Designing a minibinder against prefoldin subunit 4

The target is prefoldin subunit 4 from leotiomyceta, part of a chaperone complex that assists protein folding. Its site combines a helical stretch with loops from both ends of the chain.

Target sequence: MSSVLQRRMLSKEEEAAGQEVEVRREDQDKINRFSRLHQRELLLEEELKANNKEKEELDDLSTELELADEDEKIQYKIGDAFFHLPLEQAQEMLGTATTRIEKDTEVLEEKISTIKEQMTELKVDLYARFGKQINLEV

Starting binder, 65 residues: MKDIEEELLEKLDEEEKKDFKIYFKELKKTFSKATINFMLRFAKQNEDEWIEFLEEEIEEIEEEE

Folding the sequences together gives this model.
């Protein structure tokens, strides 16, 4: 008798666990916002990857310029033509480019961090409402 | 058996079908098929309210351009 009652209760609870939660306009807005944030994150991470590559290239050039003689002209390629720059001028251009890329990288990292925080908040809210009925792992 | 997407499309006029396709094209970039089917079940249960929501959402998508 006890096992029969438990079977009926478990079947009833399994059916109730399969019951859908009512989706509201607010829930739809959160789903849409999560999707848009994800697409924006992907774009920003691509930009960050490109910036990190440029930053690495600037660091490599900086090391090369530190080994150059003070009187040495630095060969600089623009299109198919080669130009020679004084070492001091090349170092100034490198410094300006490095500052720009570091600033841009910080801005990108901040934007990505903010997006991830917002996506996490949405994920918590939506999982609390819908549980296993939705998959927000991206 | 017809899937939920086909059933919903049959009830929409041509402008609504266009909006439907734009909306779910964007969601499919992020969400799995199972999650998309969950959203389609909601749309089917609340068709009139969902159509109004869809129109508002499409305006927002177009404004982001």
């Amino acid at each position: 008798m006890s096992s029969v009652l438990q079977r009926r209760m478990l079947s009833k609870e399994e059916e109730a666990a399969g019951q859908e939660v009512e989706v509201r306009r607010e829930d739809q807005d959160k789903i849409n916002r999560f999707s848009r944030l994800h697409q924006r994150e992907l774009l920003l991470e691509e930009e960050l990857k490109a910036n990190n590559k440029e930053k690495e290239e600037l660091d490599d050039l900086s090391t090369e310029l530190e080994l150059a003689d003070e009187d040495e002209k630095i060969q600089y390629k623009i299109g198919d033509a080669f130009f020679h720059l004084p070492l001091e001028q090349a170092q100034e251009m490198l410094g300006t480019a490095t500052t720009r890329i570091e600033k841009d990288t910080e801005v990108l990292e901040e934007k990505i961090s903010t997006i991830k925080e917002q996506m996490t908040e949405l994920k918590v809210d939506l999982y609390a409402r819908f549980g296993k009925q939705i998959n927000l792992e991206v | 058996m017809k899937d939920i997407e086909e059933e919903l499309l049959e009830k929409l006029d041509e402008e609504e079908k266009k909006d439907f396709k734009i909306y779910f094209k964007e969601l499919k970039k992020t969400f799995s098929k199972a999650t998309i089917n969950f959203m389609l079940r909601f749309a089917k249960q609340n068709e009139d309210e969902w159509i109004e929501f869809l129109e508002e959402e499409i305006e927002e998508i177009e404004e982001e351009e």

All structures and outcomes here are computed predictions, and real binding may differ. Each design mutates the current lead, initially the starting binder, and is compared with it. Mutated positions always belong to the binder.

Q: Could you say whether the binder is predicted to attach better after E to R at position 26, F to Y at 42 and E to K at 56?

A: No, it is predicted to attach less well, and the lead stays. Binder E56, in helix 4, forms a salt bridge with target R25, while F42 rests against target V23 and Q28 and E26 grazes target S35. The variant has no reliable placement. Lysine facing arginine may cause repulsion, but that mutation is not isolated.

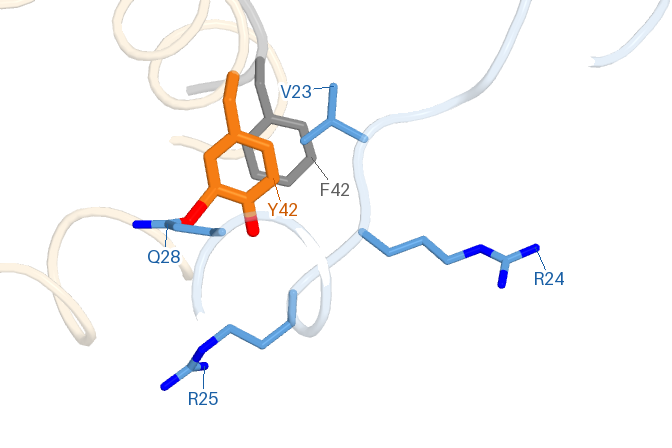
F to Y at position 42 beside target V23, R24, R25 and Q28, with the old side chain gray, the new orange and the target blue. Dashes in these pictures mark polar contacts in a single prediction; some don't hold up in repeat predictions, and the text doesn't count them.

Q: Give me a call on T to K at position 35 with R to K at 41: keep, cut or indifferent?

A: Cut; predicted binding worsens sharply. In helix 3, binder T35 lies against target I134 and hydrogen-bonds to the backbone of target N135, while binder R41 only brushes target Q133. No dependable pose emerges afterward. Long, charged lysine may fit poorly in threonine's place.

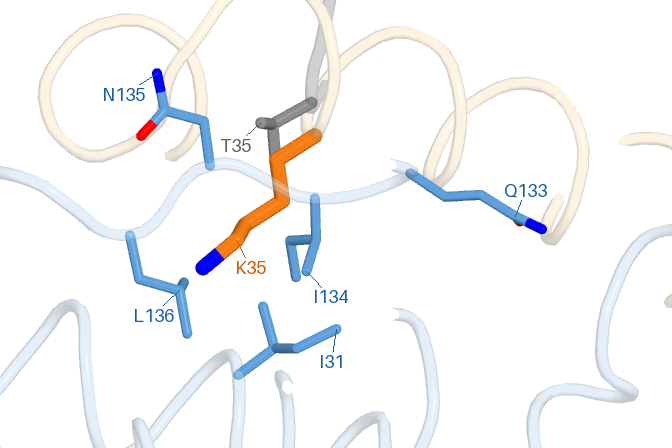
T to K at position 35, overlaid on the lead's pose, near target I134, N135 and L136.

Q: Real talk, is F to I at position 38 with F to M at 53 bad news for predicted binding?

A: No, good news: predicted binding rises greatly, making this the current lead. Binder I38 keeps phenylalanine's contacts with target V23, F130 and Q133 and adds I134. Binder M53, in helix 4, still meets target R25 and Q28. Elsewhere, binder Y23 gains a hydrogen bond to target Q28, though binder K29 leaves target Q39. Slimmer hydrophobic side chains may let the helices settle better; the credit is shared.

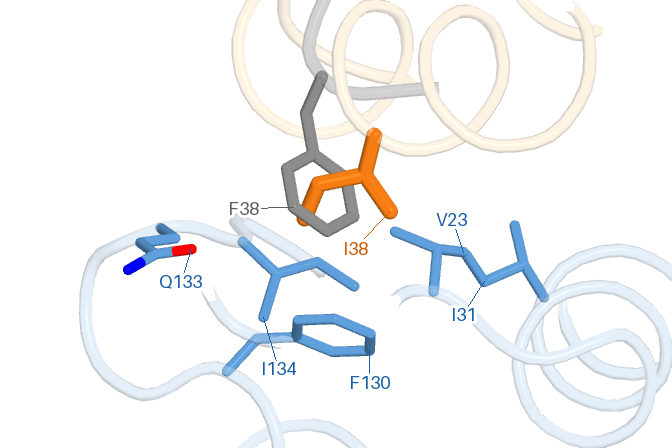
F to I at position 38 among target V23, I31, F130, Q133 and I134.

Q: Sort E to M at position 26 with F to M at 31: stronger binder, weaker binder or no change?

A: No real change is predicted, so the lead stays. Binder loop residue F31 touches target I31, F34, S35, L136 and V138; methionine retains only F34 and S35. Binder M26, in helix 2, gains packing against target R36 and Q39, which may offset that loss.

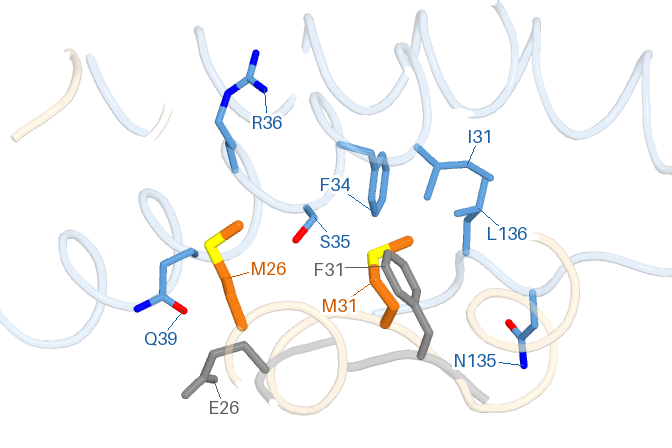
F to M at position 31 and E to M at 26, near target I31, F34, S35, R36, Q39 and L136.

Q: Is the binder expected to attach better after E to K at position 26 and E to D at 60?

A: No, it is expected to attach less well, and both are dropped. Binder K26 now leans on target Q39, and binder D60 trades glutamate's packing on target R36 for a salt bridge. These look favorable and do not explain the decline, although binder Y23 does lose its hydrogen bond to target Q28.

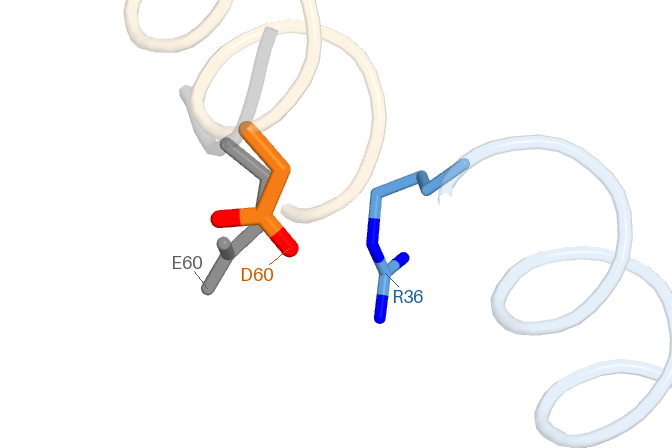
E to D at position 60 beside target R36.

Q: Keep, cut or indifferent: A to D at position 34, M to I at 39 and F to Y at 42?

A: Keep; predicted binding improves, and this becomes the current lead. All lie in helix 3. Binder D34 hardly reaches the target, I39 inherits contacts with target Q28 and I31, and Y42 still covers target V23, R24, R25 and Q28. Binder T30 gains packing on target F34 and S35, but the contacts single out no cause. Y42 also appeared in the first design, so it is not harmful in every setting.

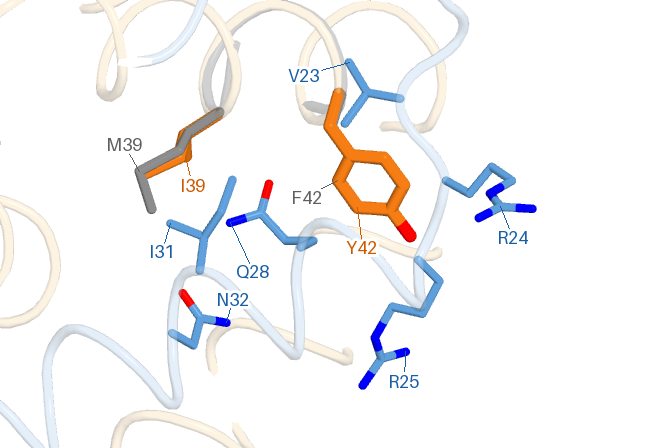
F to Y at position 42 and M to I at 39, near target V23, R24, R25, Q28 and I31.

Q: Is L to Q at position 27 with K to E at 44 bad news for predicted binding?

A: No, predicted binding rises, and both join the current lead. Binder L27, in helix 2, only skims target N32 and S35, whereas glutamine hydrogen-bonds to S35. An amide plausibly suits this polar surface better. Position 44 has no lasting target contact either way, though an indirect effect remains possible.

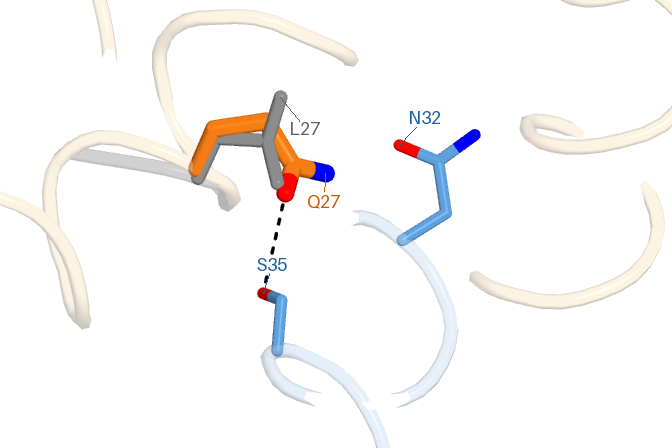
L to Q at position 27 beside target N32 and S35.

Q: Which bin fits S to N at position 32, Y to W at 42 and M to Y at 53: stronger, weaker or no change?

A: A much weaker binder is predicted, so the lead stays. Binder N32 touches target N135 but lacks serine's hydrogen bond to it. Binder W42 keeps the same neighbors, and Y53 adds hydrogen bonds to target Q28, D29 and N32. The larger rings may crowd the interface despite these extra contacts.

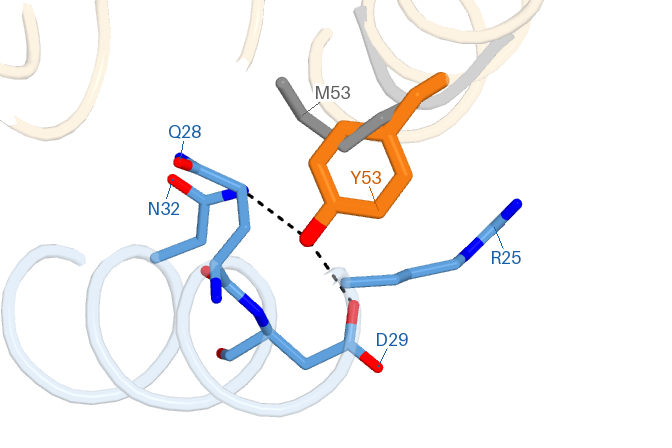
M to Y at position 53 near target R25, Q28, D29 and N32.

Q: Could you say whether predicted attachment improves after F to P at position 31 and R to E at 41?

A: No, it falls steeply, and both are discarded. Binder R41 now forms a salt bridge with target E20 and hydrogen-bonds to target Q133 and the V21 backbone. The variant cannot be placed with confidence. Glutamate could repel target E20, while proline removes the ring at binder position 31 and may distort its loop.

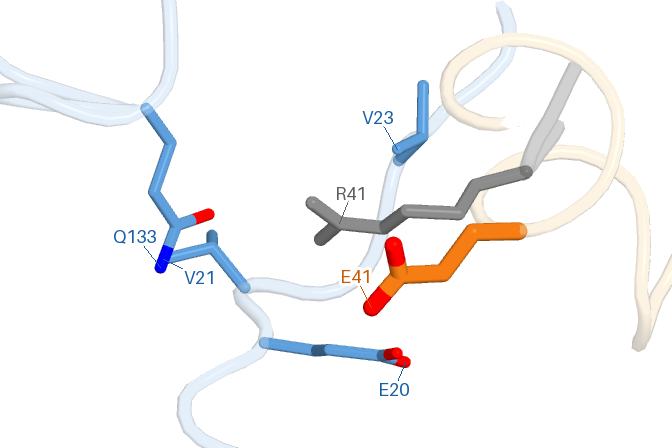
R to E at position 41, overlaid on the lead's pose, near target E20, V21, V23 and Q133.

Q: Your call on I to Y at position 39 with E to S at 60: keep, cut or indifferent?

A: Cut; predicted binding is far worse. Binder Y39 keeps target Q28 and I31 and adds a hydrogen bond to target N32, but binder Y23 loses its bond to Q28. Binder S60 scarcely reaches target R36, which glutamate lay against. Extra bulk at 39, lost reach and charge at 60, or both may be responsible.

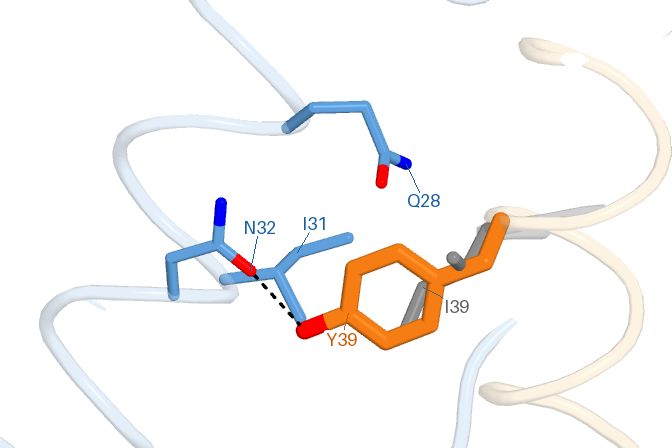
I to Y at position 39 beside target Q28, I31 and N32.

Q: Frankly, is T to M at position 35 with M to Q at 53 bad news for predicted binding?

A: Yes, predicted binding suffers, and the lead stays. Binder M35 spreads over target I31, I134 and L136 but loses the hydrogen bond to target N135's backbone, as binder S32 also loses its bond to N135. Binder Q53 gives up target Q28 and hydrogen-bonds to D29. Added hydrophobic contact may not repay the lost anchoring.

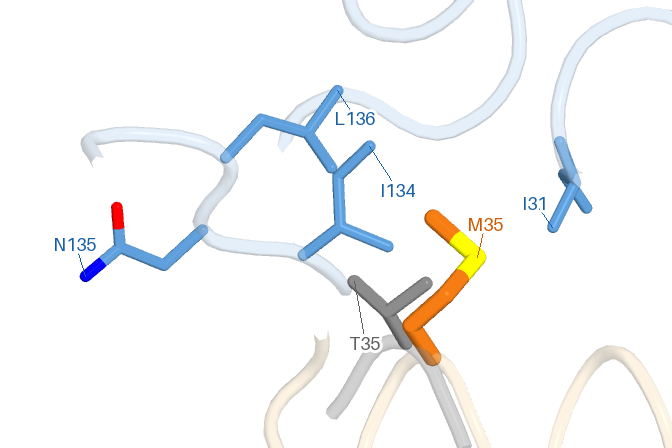
T to M at position 35 near target I31, I134, N135 and L136.

Q: Sort E to G at position 49, E to K at 56 and E to D at 64: stronger, weaker or no change?

A: Far weaker by prediction, so none is kept. In helix 4, binder E49 grazes target R25, E56 pairs with its charge, and E64 lies against target R36. No trustworthy pose remains. Both designs carrying K56 fare poorly, consistent with repulsion, though glycine could also loosen the helix.

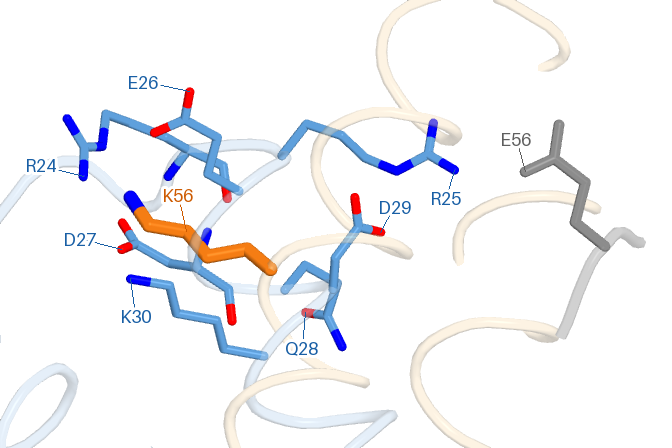
E to K at position 56, overlaid on the lead's pose, near target R24, R25, Q28 and D29.

Q: Is the binder predicted to attach better after R to Q at position 41 and E to K at 57?

A: No, predicted attachment is poorer, and the lead stays. Binder Q41 holds target V21 and V23 but loses the E20 salt bridge and Q133 hydrogen bond. Binder K57 still touches target N32, yet puts a positive charge beside target R36, glutamate's former salt-bridge partner. Either broken charge pair could contribute.

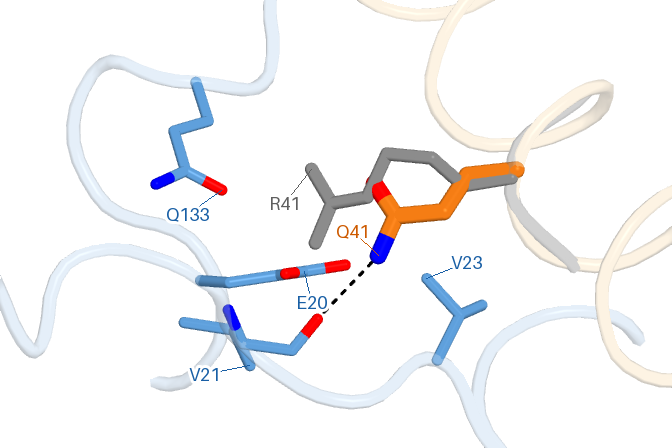
R to Q at position 41 near target E20, V21, V23 and Q133.

Q: Keep, cut or indifferent: Y to L at position 23, T to L at 35 and E to T at 57?

A: Cut; predicted binding drops heavily. Binder L23 cannot make tyrosine's hydrogen bonds to target Q28 and N32. Binder L35, like methionine earlier, swaps the bond to target N135's backbone for wider hydrophobic contact. Binder T57 keeps target N32 but loses R36. Each removes a polar link, so the blame cannot be divided.

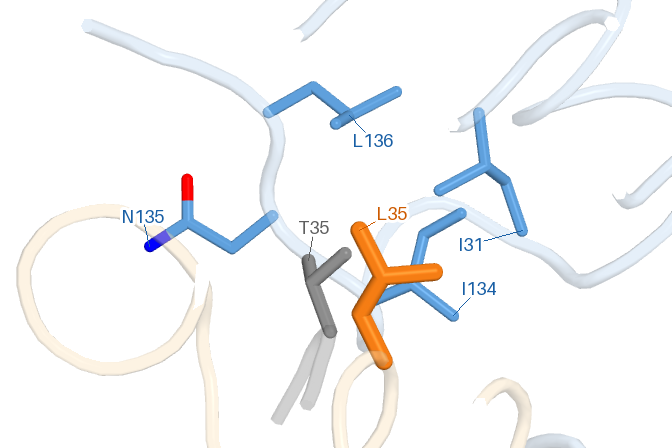
T to L at position 35 near target I31, I134, N135 and L136.

Q: Real talk, are R to P at position 41, E to R at 60 and E to D at 64 bad news?

A: Yes, predicted binding suffers badly; the lead stays, and the variant's placement is uncertain. Proline removes binder R41's links to target E20, V21 and Q133 and may kink helix 3. Binder E60 and E64 both rest on target R36, which arginine could repel and shorter aspartate might miss.

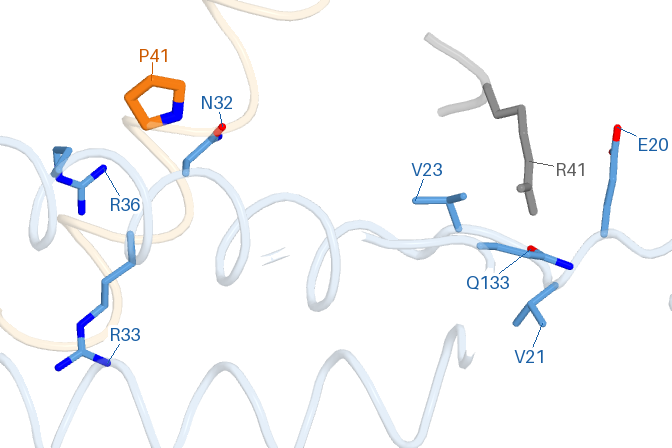
R to P at position 41, overlaid on the lead's pose, with target E20, V21, V23 and Q133.

Q: Which bin takes T to Q at position 30 with F to W at 31: stronger, weaker or no change?

A: Weaker by prediction, so both are dropped. Binder T30 touches target F34, S35 and H38 and hydrogen-bonds to H38 and Q39; glutamine engages only S35. Binder W31 keeps phenylalanine's partners and adds target V138, but binder S32 loses its bond to target N135. Larger side chains may unsettle this turn.

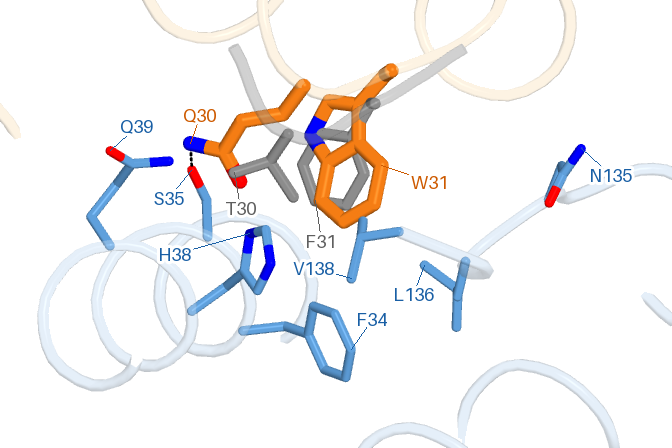
F to W at position 31 and T to Q at 30, near target F34, S35, H38, Q39, L136 and V138.

Q: Could you say whether predicted attachment improves after Y to N at position 23 and S to Q at 32?

A: No, it is predicted to be much poorer, and the lead stays. Binder Y23 hydrogen-bonds to target Q28 and N32, and binder S32 to target N135. The variant finds no convincing pose. Asparagine may be too short, and glutamine too long, to preserve those links.

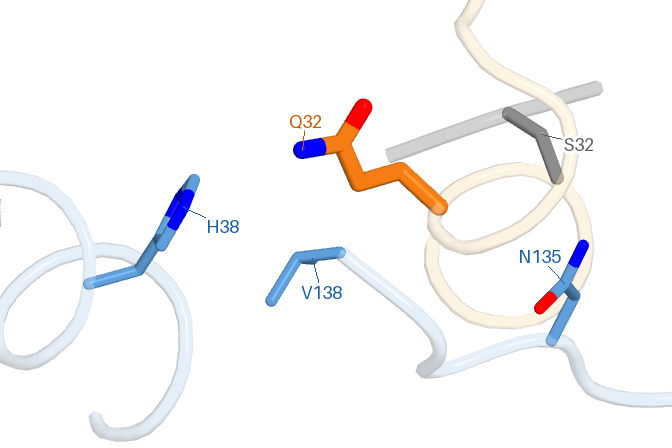
S to Q at position 32, overlaid on the lead's pose, near target H38, N135 and V138.

The best design overall carries Q27, D34, I38, I39, Y42, E44 and M53. Its modelled interface is confident, and its predicted binding is far better than the starting binder's.

Final binder: MKDIEEELLEKLDEEEKKDFKIYFKEQKKTFSKDTINIILRYAEQNEDEWIEMLEEEIEEIEEEE

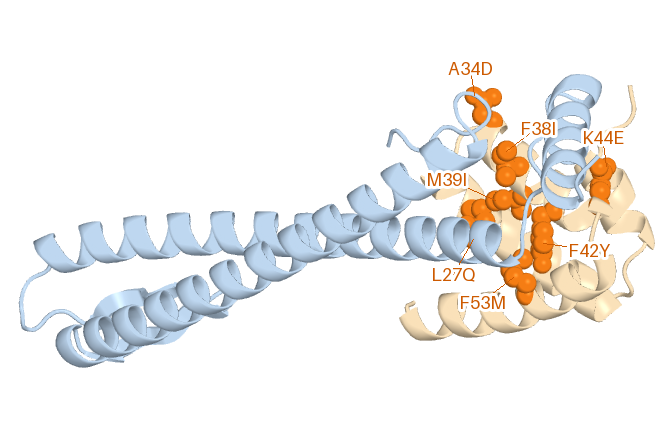
The final complex, target pale blue and binder pale orange, with side chains that differ from the start as orange spheres.

The predictions favor moderately sized hydrophobic side chains at binder positions 38, 39 and 53, facing target V23, I31, F130, I134 and the stems of R25 and Q28. Binder F31 covers target I31, F34 and L136, and binder Y42 lies along target V23 to Q28. Around them, small hydroxyl-bearing residues are favored: binder T30 for target H38 and Q39, and binder S32 and T35 for target N135. Binder Y23 and Q27 supply longer-reaching hydrogen bonds to the target helix.

The favored charges are complementary: binder R41 against target E20, binder E56 against target R25, and binder E57, E60 and E64 around target R36. Since mutations always came in groups, these preferences remain inferences. The predictions argue against reversing those charges, adding prolines at the interface, putting tyrosine at 39 or 53, and trading the hydrogen bonds at 23, 30, 32 or 35 for extra packing or a different reach.